Interviewer: The target is large ribosomal subunit protein bL9 from Teredinibacter turnerae.

Target sequence: MEVILLEKVGKLGTVGDKVKVKAGFGRNYLVPQGKAIAATESNIAEFEARRAELEAAASDRRTAAEGRAKLLAEKETFTIVAKTGDEGKLFGSVGTRDIADAITADGIKVSKAEVKLPQGTLREVGEYEVDIQLHVDVTQAIKLVIAAE

Starting minibinder: GNEIIKEDDEGDQLVFRLDGDTVSVTLYEKDEDTGELIEDTRLTLPLKEVLKEENTHPDNFDNVEEMLEFLRDYLGERLQEQIIEEENQ

Folding the sequences together gives this model.
Amino acid sequence: MEVILLEKVGKLGTVGDKVKVKAGFGRNYLVPQGKAIAATESNIAEFEARRAELEAAASDRRTAAEGRAKLLAEKETFTIVAKTGDEGKLFGSVGTRDIADAITADGIKVSKAEVKLPQGTLREVGEYEVDIQLHVDVTQAIKLVIAAE
Amino acid sequence: GNEIIKEDDEGDQLVFRLDGDTVSVTLYEKDEDTGELIEDTRLTLPLKEVLKEENTHPDNFDNVEEMLEFLRDYLGERLQEQIIEEENQ
């Protein structure tokens, strides 16, 4: 099938490119994820009529991510208070959801998926450097303090 | 479970599956004459490699399906690259 890309997709092309793809891949991956639309006459006309709006929306997403990164950098440090057992070990763990919720509660919207924990959940009190990926091109490190209640 | 299945109105499927230490994405096309799903393209990768590339860990997910949904973009792009490479061979 032929599709029009709504964003850059790896080696396939960039926004506005009309490309041929395997039909099941287009219908089950590209289209449902908003990465492309079917290259029908009406969709081509709609894309061209809305091209500036779509490009502005992509720019707005990047700008919003950069704004959130600046706010994260200005706050620098976020604290989670957790119940501990012996030797500073947590009863449970602090995961990506917990970190995202703590940052969001402090006024900066961050989702679980944006929090990077390559070693998995945190199980001890202490200080950690945590990367927050707000956009494919925008990553901001924060200091996370896990403290005993 | 251990998989997520995306199916369109033509019956073609994109299947993301975890099998032990490997994760795969497979494109199936429905044969119009027989109604059977025929494997078109499959990419299988070590799970640890994929997690490293995505800077994540299994502990960050509540279940396998959540992990597969998170990995879907990476696996989809890698499958597309394999399709392009195979067509150029």

Designer: All structures and binding effects discussed here are computed predictions, not experimental findings.

Interviewer: The first candidate changes the binder by Asp40→Glu in strand 4 and Asp73→Pro in helix 2. What happens?

Designer: The pair is expected to hurt, so the starting design remains our reference. Glu40 loses the salt bridge to target Lys22. Pro73 keeps a backbone hydrogen bond to target Tyr29, but proline may strain the helix. Either replacement could be responsible.

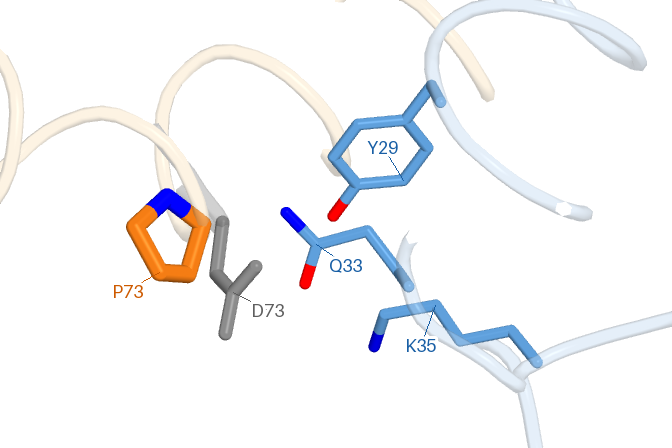
Asp73→Pro near target Tyr29, Gln33 and Lys35, with the old side chain gray, the new one orange and target residues blue. The close-ups each come from a single predicted structure, whose polar contacts are dashed; only those that persist from model to model count as bonds in the text.

Interviewer: What about Asn60→Asp, in a binder loop?

Designer: It is predicted to destabilize the complex greatly. Contact with target Thr96 survives, but hydrogen bonds to target Lys112 and the Leu117 backbone disappear. Asparagine's side chain can donate a hydrogen bond, whereas aspartate's cannot, which probably matters here.

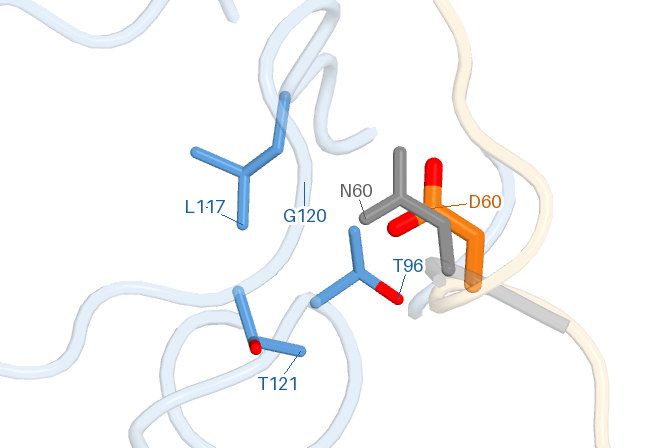
Asn60→Asp near target Thr96, Leu117, Gly120 and Thr121.

Interviewer: And Asp73→Glu?

Designer: The modelled interface deteriorates. The longer acid reaches target Lys35 for a salt bridge, while binder Ile84 loses contact with target Lys11. That trade doesn't clearly explain the result.

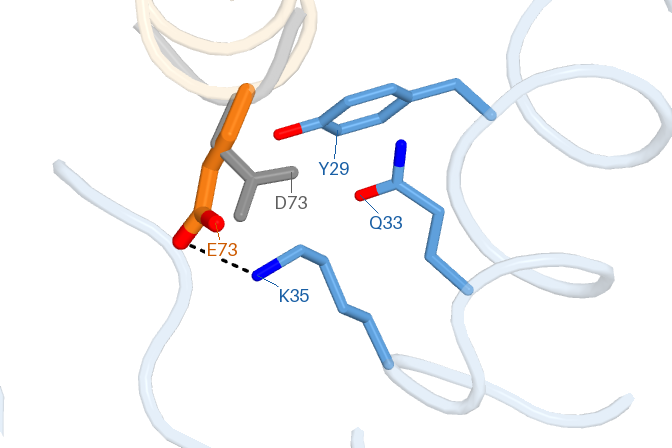
Asp73→Glu beside target Tyr29, Gln33 and Lys35.

Interviewer: Suppose Asp12→Glu in strand 2 comes with Glu81→Ser in helix 2.

Designer: That is predicted to be harmful. Glu12 retains the salt bridge to target Arg27, but the short Ser81 scarcely reaches target Lys11. Binder Leu27 and Leu79 also come away from target Phe25, so lost packing may be the cost.

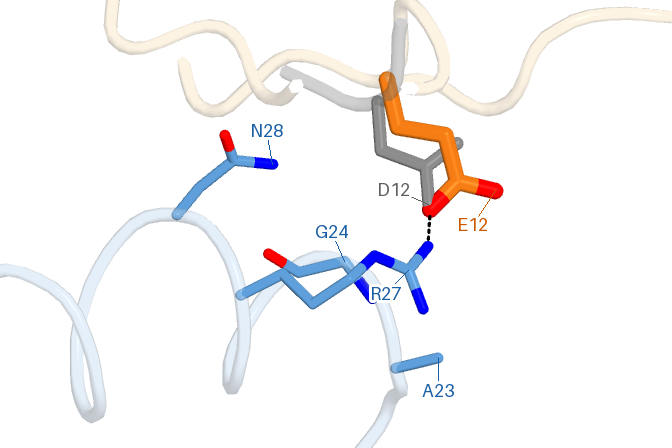
Asp12→Glu with target Ala23, Gly24, Arg27 and Asn28.

Interviewer: How about Asn55→Gly in a loop, with Glu81→Asp?

Designer: The modelled interface improves, and this becomes the reference. Position 55 only grazes the target before and after. Asp81 still lies against target Lys11 and adds a hydrogen bond to its backbone, while binder Asp73 gains a salt bridge to target Lys35. Neither replacement can be credited alone.

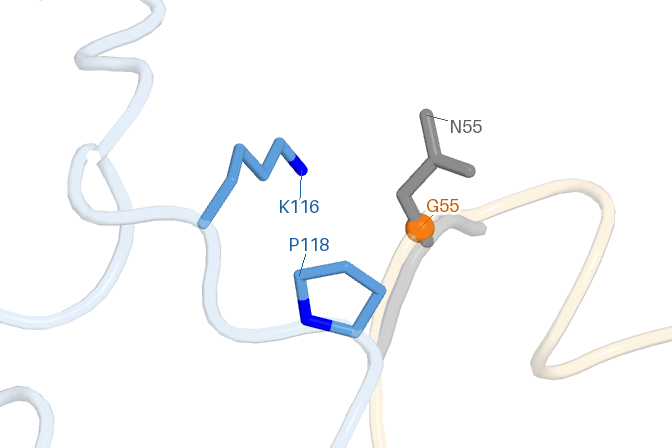
Asn55→Gly near target Lys116 and Pro118.

Interviewer: What does Asn60→Asp do on this reference?

Designer: It is expected to hurt. The backbone hydrogen bond to target Lys112 survives this time, but the side chain's bond to target Leu117 is again lost, pointing to the missing donor.

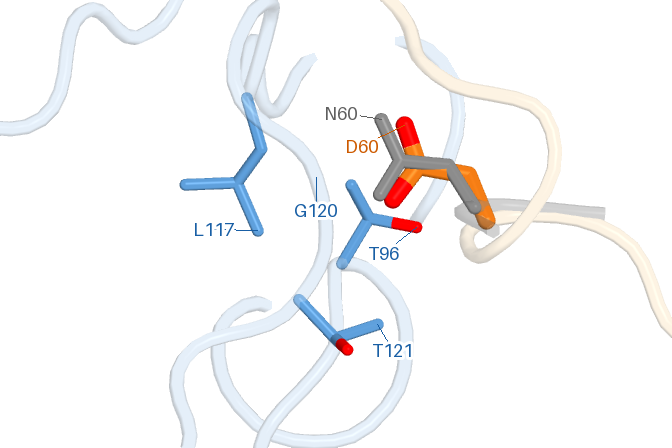
Asn60→Asp beside target Thr96, Leu117, Gly120 and Thr121.

Interviewer: And Ile84→Leu, in helix 2?

Designer: It is predicted to be harmless, without a gain, so the reference stands. Both isomers rest against target Lys11 and Leu12, suggesting that either hydrophobic shape fits.

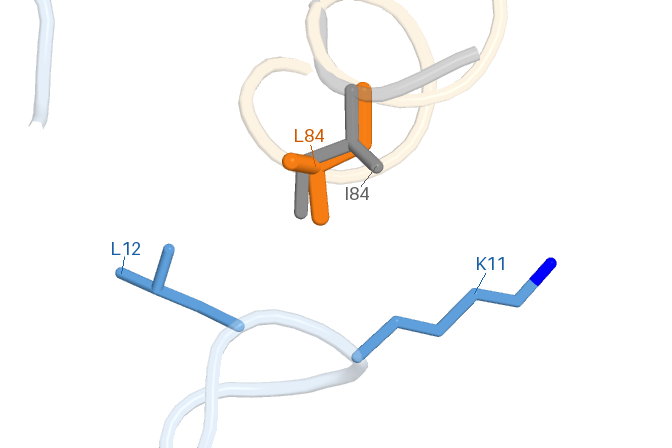
Ile84→Leu with target Lys11 and Leu12.

Interviewer: Further along that helix, Glu87→Asp?

Designer: The modelled interface is about as good as before. Glutamate only brushes target Lys22 and aspartate makes no lasting contact, so little seems at stake. Glu87 stays.

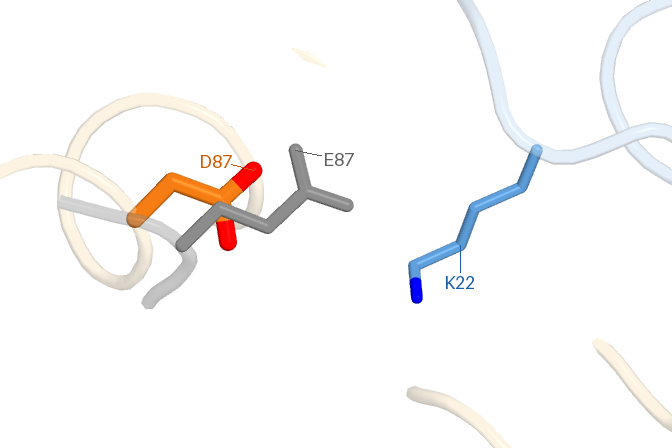
Glu87→Asp near target Lys22.

Interviewer: What comes of Thr41→His in strand 4 with Gly76→Ala in helix 2?

Designer: Together they are predicted to stabilize the complex, and both enter the reference. His41, like threonine, hardly meets target Lys22. Ala76 sets a methyl group against target Phe25 and Tyr29, which glycine only skimmed, and binder Arg72 gains a hydrogen bond to target Gln33. Alanine may fill a gap and steady the helix, though its effect isn't isolated.

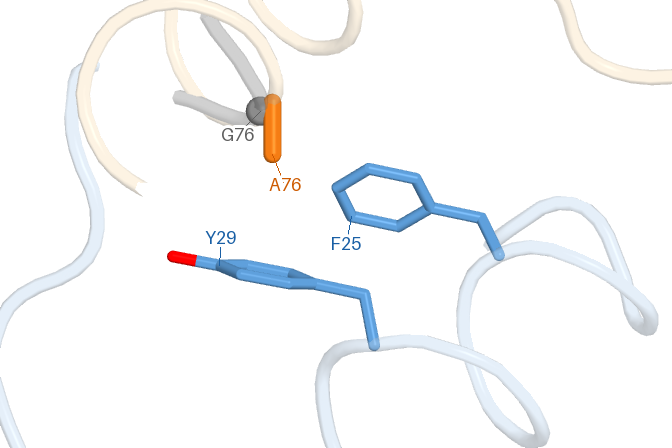
Gly76→Ala beside target Phe25 and Tyr29.

Interviewer: With those in place, what about Asn60→Asp?

Designer: The modelled interface deteriorates. Asp60 forms a hydrogen bond to target Thr96, but that apparently cannot make up for losing the one to the target's Leu117 backbone.

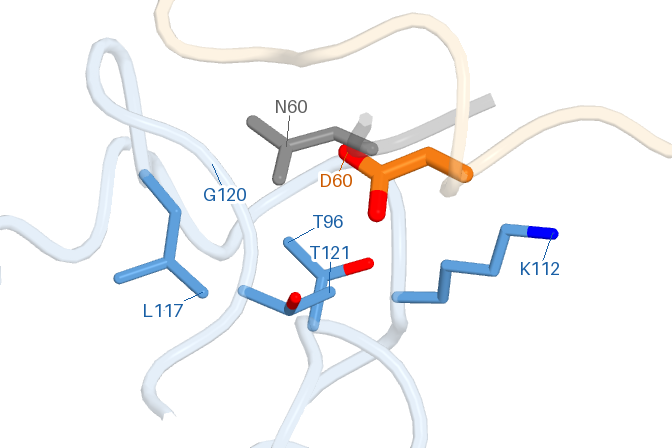
Asn60→Asp with target Thr96, Lys112, Leu117, Gly120 and Thr121.

Interviewer: And Asp9→Tyr, in the loop after strand 1?

Designer: It is expected neither to help nor to hurt, and isn't kept. Tyrosine leans on target Arg27 where aspartate had no stable contact, so an added contact need not bring a benefit.

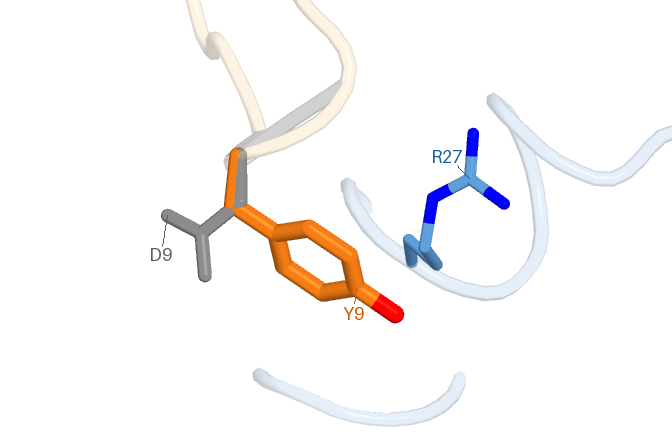
Asp9→Tyr near target Arg27.

Interviewer: How do Arg72→Lys and Glu85→Val fare, both in helix 2?

Designer: The candidate is predicted to be harmless but no better, leaving the reference unchanged. Lys72 preserves arginine's contacts with target Tyr29 and Gln33. Val85 gives up a salt bridge to target Lys11, and binder Asp73 loses its bridge to target Lys35. A new one between binder Glu87 and target Lys22 may compensate.

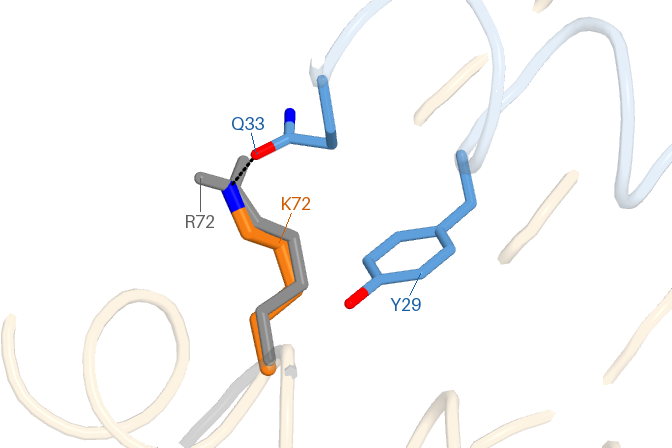
Arg72→Lys beside target Tyr29 and Gln33.

Interviewer: What if Asp40→Ile accompanies Asn60→Asp?

Designer: This is predicted to destabilize the complex. Uncharged isoleucine cannot keep the salt bridge to target Lys22, and Asp60 loses the hydrogen bonds to target Lys112 and Leu117. Both losses plausibly contribute.

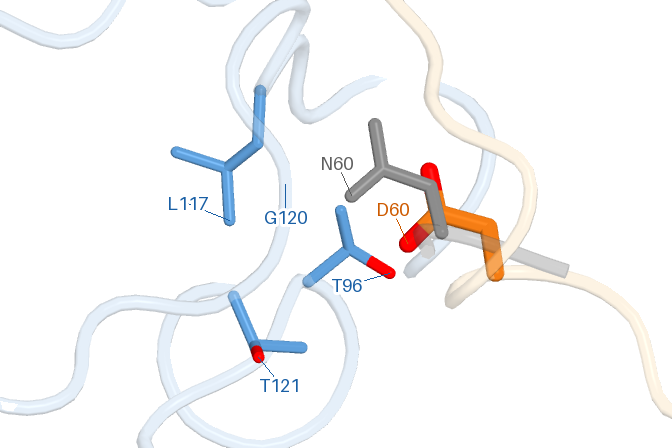
Asn60→Asp near target Thr96, Leu117, Gly120 and Thr121.

Interviewer: And Asp8→Asn, in strand 1?

Designer: That is expected to hurt badly. Asparagine keeps the hydrogen bonds to target Asn28 but lacks the charge for a salt bridge to target Arg27. Binder Lys6, Leu14 and Leu27 also lose contacts, so the charge probably anchors this side of the sheet.

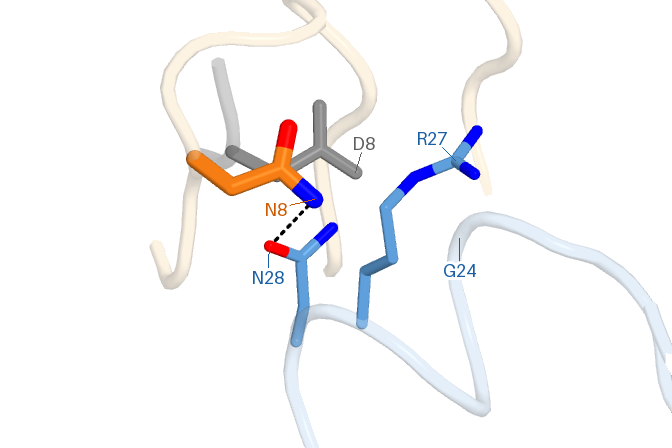
Asp8→Asn with target Gly24, Arg27 and Asn28.

Interviewer: What about Lys6→Glu in strand 1, with Asn60→Trp?

Designer: The modelled interface deteriorates sharply. Glu6 still touches target Asn28. Trp60 keeps the hydrogen bond to target Leu117 and covers more surface, yet target Lys112 loses both its bond to position 60 and its salt bridge to binder Glu66. The bulky ring may disturb the site, but the charge reversal at position 6 could also matter.

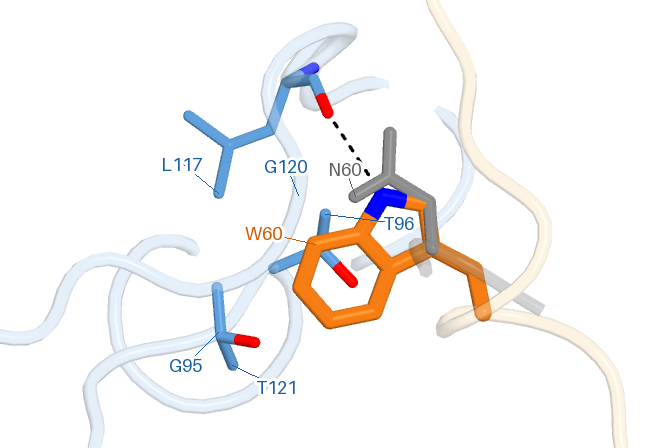
Asn60→Trp among target Gly95, Thr96, Leu117, Gly120 and Thr121.

Interviewer: And the loop replacement Thr56→Ser, with Asp73→Tyr?

Designer: They are predicted to be very harmful. Position 56 stays marginal to the interface. Tyr73 gains a hydrogen bond to target Gln33 but forfeits aspartate's bond to target Tyr29 and salt bridge to target Lys35. Binder Leu14 and Leu27 lose aromatic contacts too, perhaps because the larger ring shifts the fit.

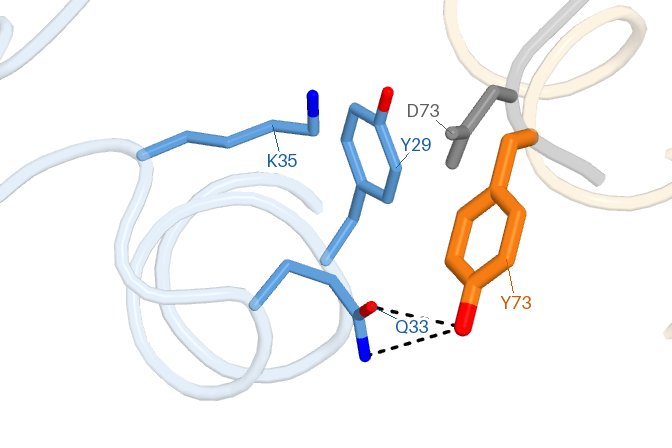
Asp73→Tyr beside target Tyr29, Gln33 and Lys35.

Interviewer: What does Thr56→Gln do?

Designer: It is expected to help, and joins the reference. Threonine only skirts target Leu117 and Pro118, whereas glutamine hydrogen-bonds to the backbone of target Val115. Binder Gly55 gains a backbone-to-backbone bond with target Leu117, although binder Glu54 loses its bond to target Lys116. The longer amide seems suited to reaching this loop's exposed backbone.

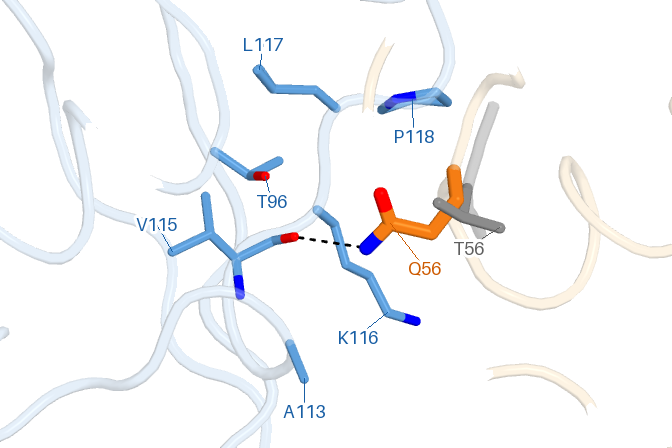
Thr56→Gln with target Thr96, Ala113, Val115, Lys116, Leu117 and Pro118.

Interviewer: How about Glu7→Tyr in strand 1 and Glu77→Asp in helix 2?

Designer: The combination is predicted to be harmful. Position 7 hardly engages target Asn28 either way. Asp77 gains a hydrogen bond to target Tyr29, while binder Lys6 slips off target Asn28. These contacts leave the cause unclear.

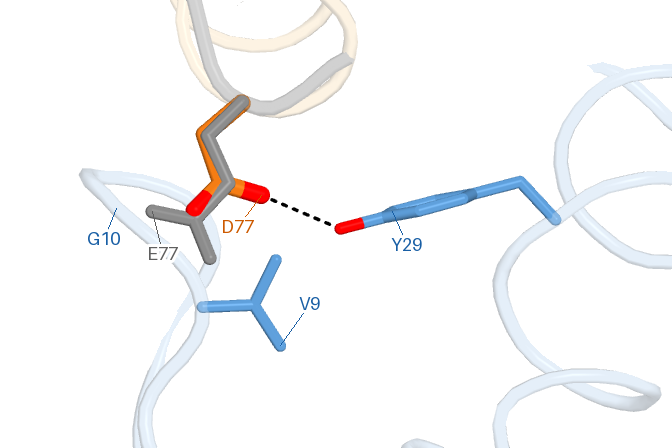
Glu77→Asp near target Val9, Gly10 and Tyr29.

Interviewer: And Ala76→Thr with Gln80→Met, both in helix 2?

Designer: They are predicted to destabilize the complex strongly. Thr76 still meets target Phe25 and Tyr29, and Met80 extends beyond target Leu12 and Phe25 to Tyr29 and Leu30. However, binder Leu14 and Arg72 lose contact with that tyrosine. Crowding is a possible cause, as is threonine's poorer fit in a helix.

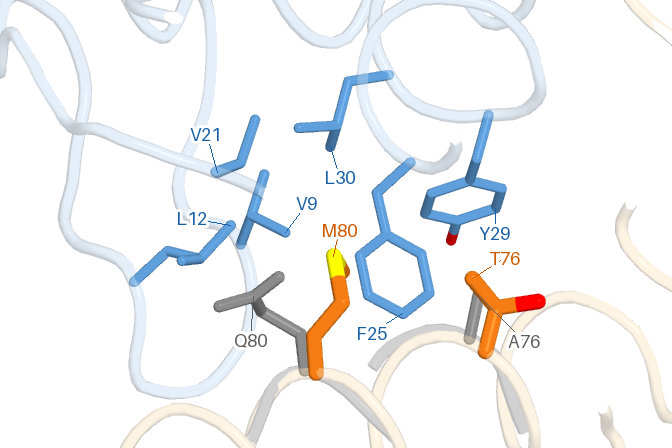
Gln80→Met and Ala76→Thr among target Val9, Leu12, Val21, Phe25, Tyr29 and Leu30.

Interviewer: Which design is best overall?

Designer: The reference carrying Thr41→His, Asn55→Gly, Thr56→Gln, Gly76→Ala and Glu81→Asp. It is predicted to be far better than the start, and its interface is modelled with confidence.

Final sequence: GNEIIKEDDEGDQLVFRLDGDTVSVTLYEKDEDTGELIEDHRLTLPLKEVLKEEGQHPDNFDNVEEMLEFLRDYLAERLQDQIIEEENQ

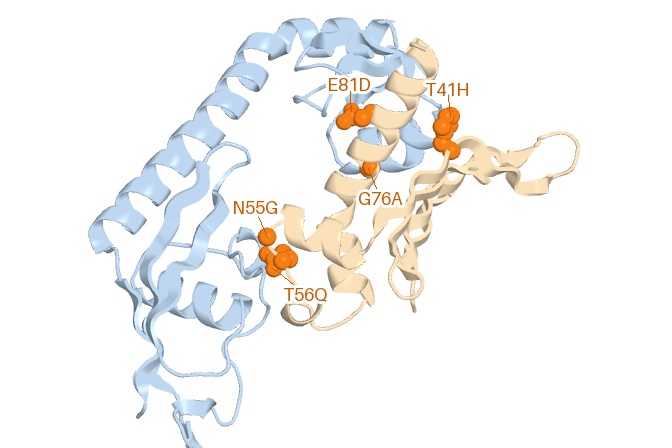
The final complex, with the target pale blue, the binder pale orange and side chains that differ from the start as orange spheres.

Interviewer: So what does this target want from a binder?

Designer: Around target Arg27 and Asn28, the predictions favor short acids at binder positions 8 and 12, with the clearest evidence for the charge of Asp8. Other binder acids meet the target's basic residues: Asp40 pairs with Lys22, Asp62 with Arg97 and Lys112, Glu66 with Lys112, and Asp73 with Lys35.

At target Phe25 and Tyr29, they favor compact packing, with a small Ala76 alongside binder Leu14, Leu27 and Gln80. Near target Lys11, Asp81 fits, and position 84 accepts isoleucine or leucine. Along the target backbone from Val115 to Leu117, they favor neutral amide donors, binder Gln56 and Asn60.

The predictions argue against neutralizing Asp8, putting aspartate at 60 or lengthening Asp73. Less certainly, since these came in pairs, they disfavor replacing Asp40, proline or tyrosine at 73, and extra bulk at 60, 76 and 80.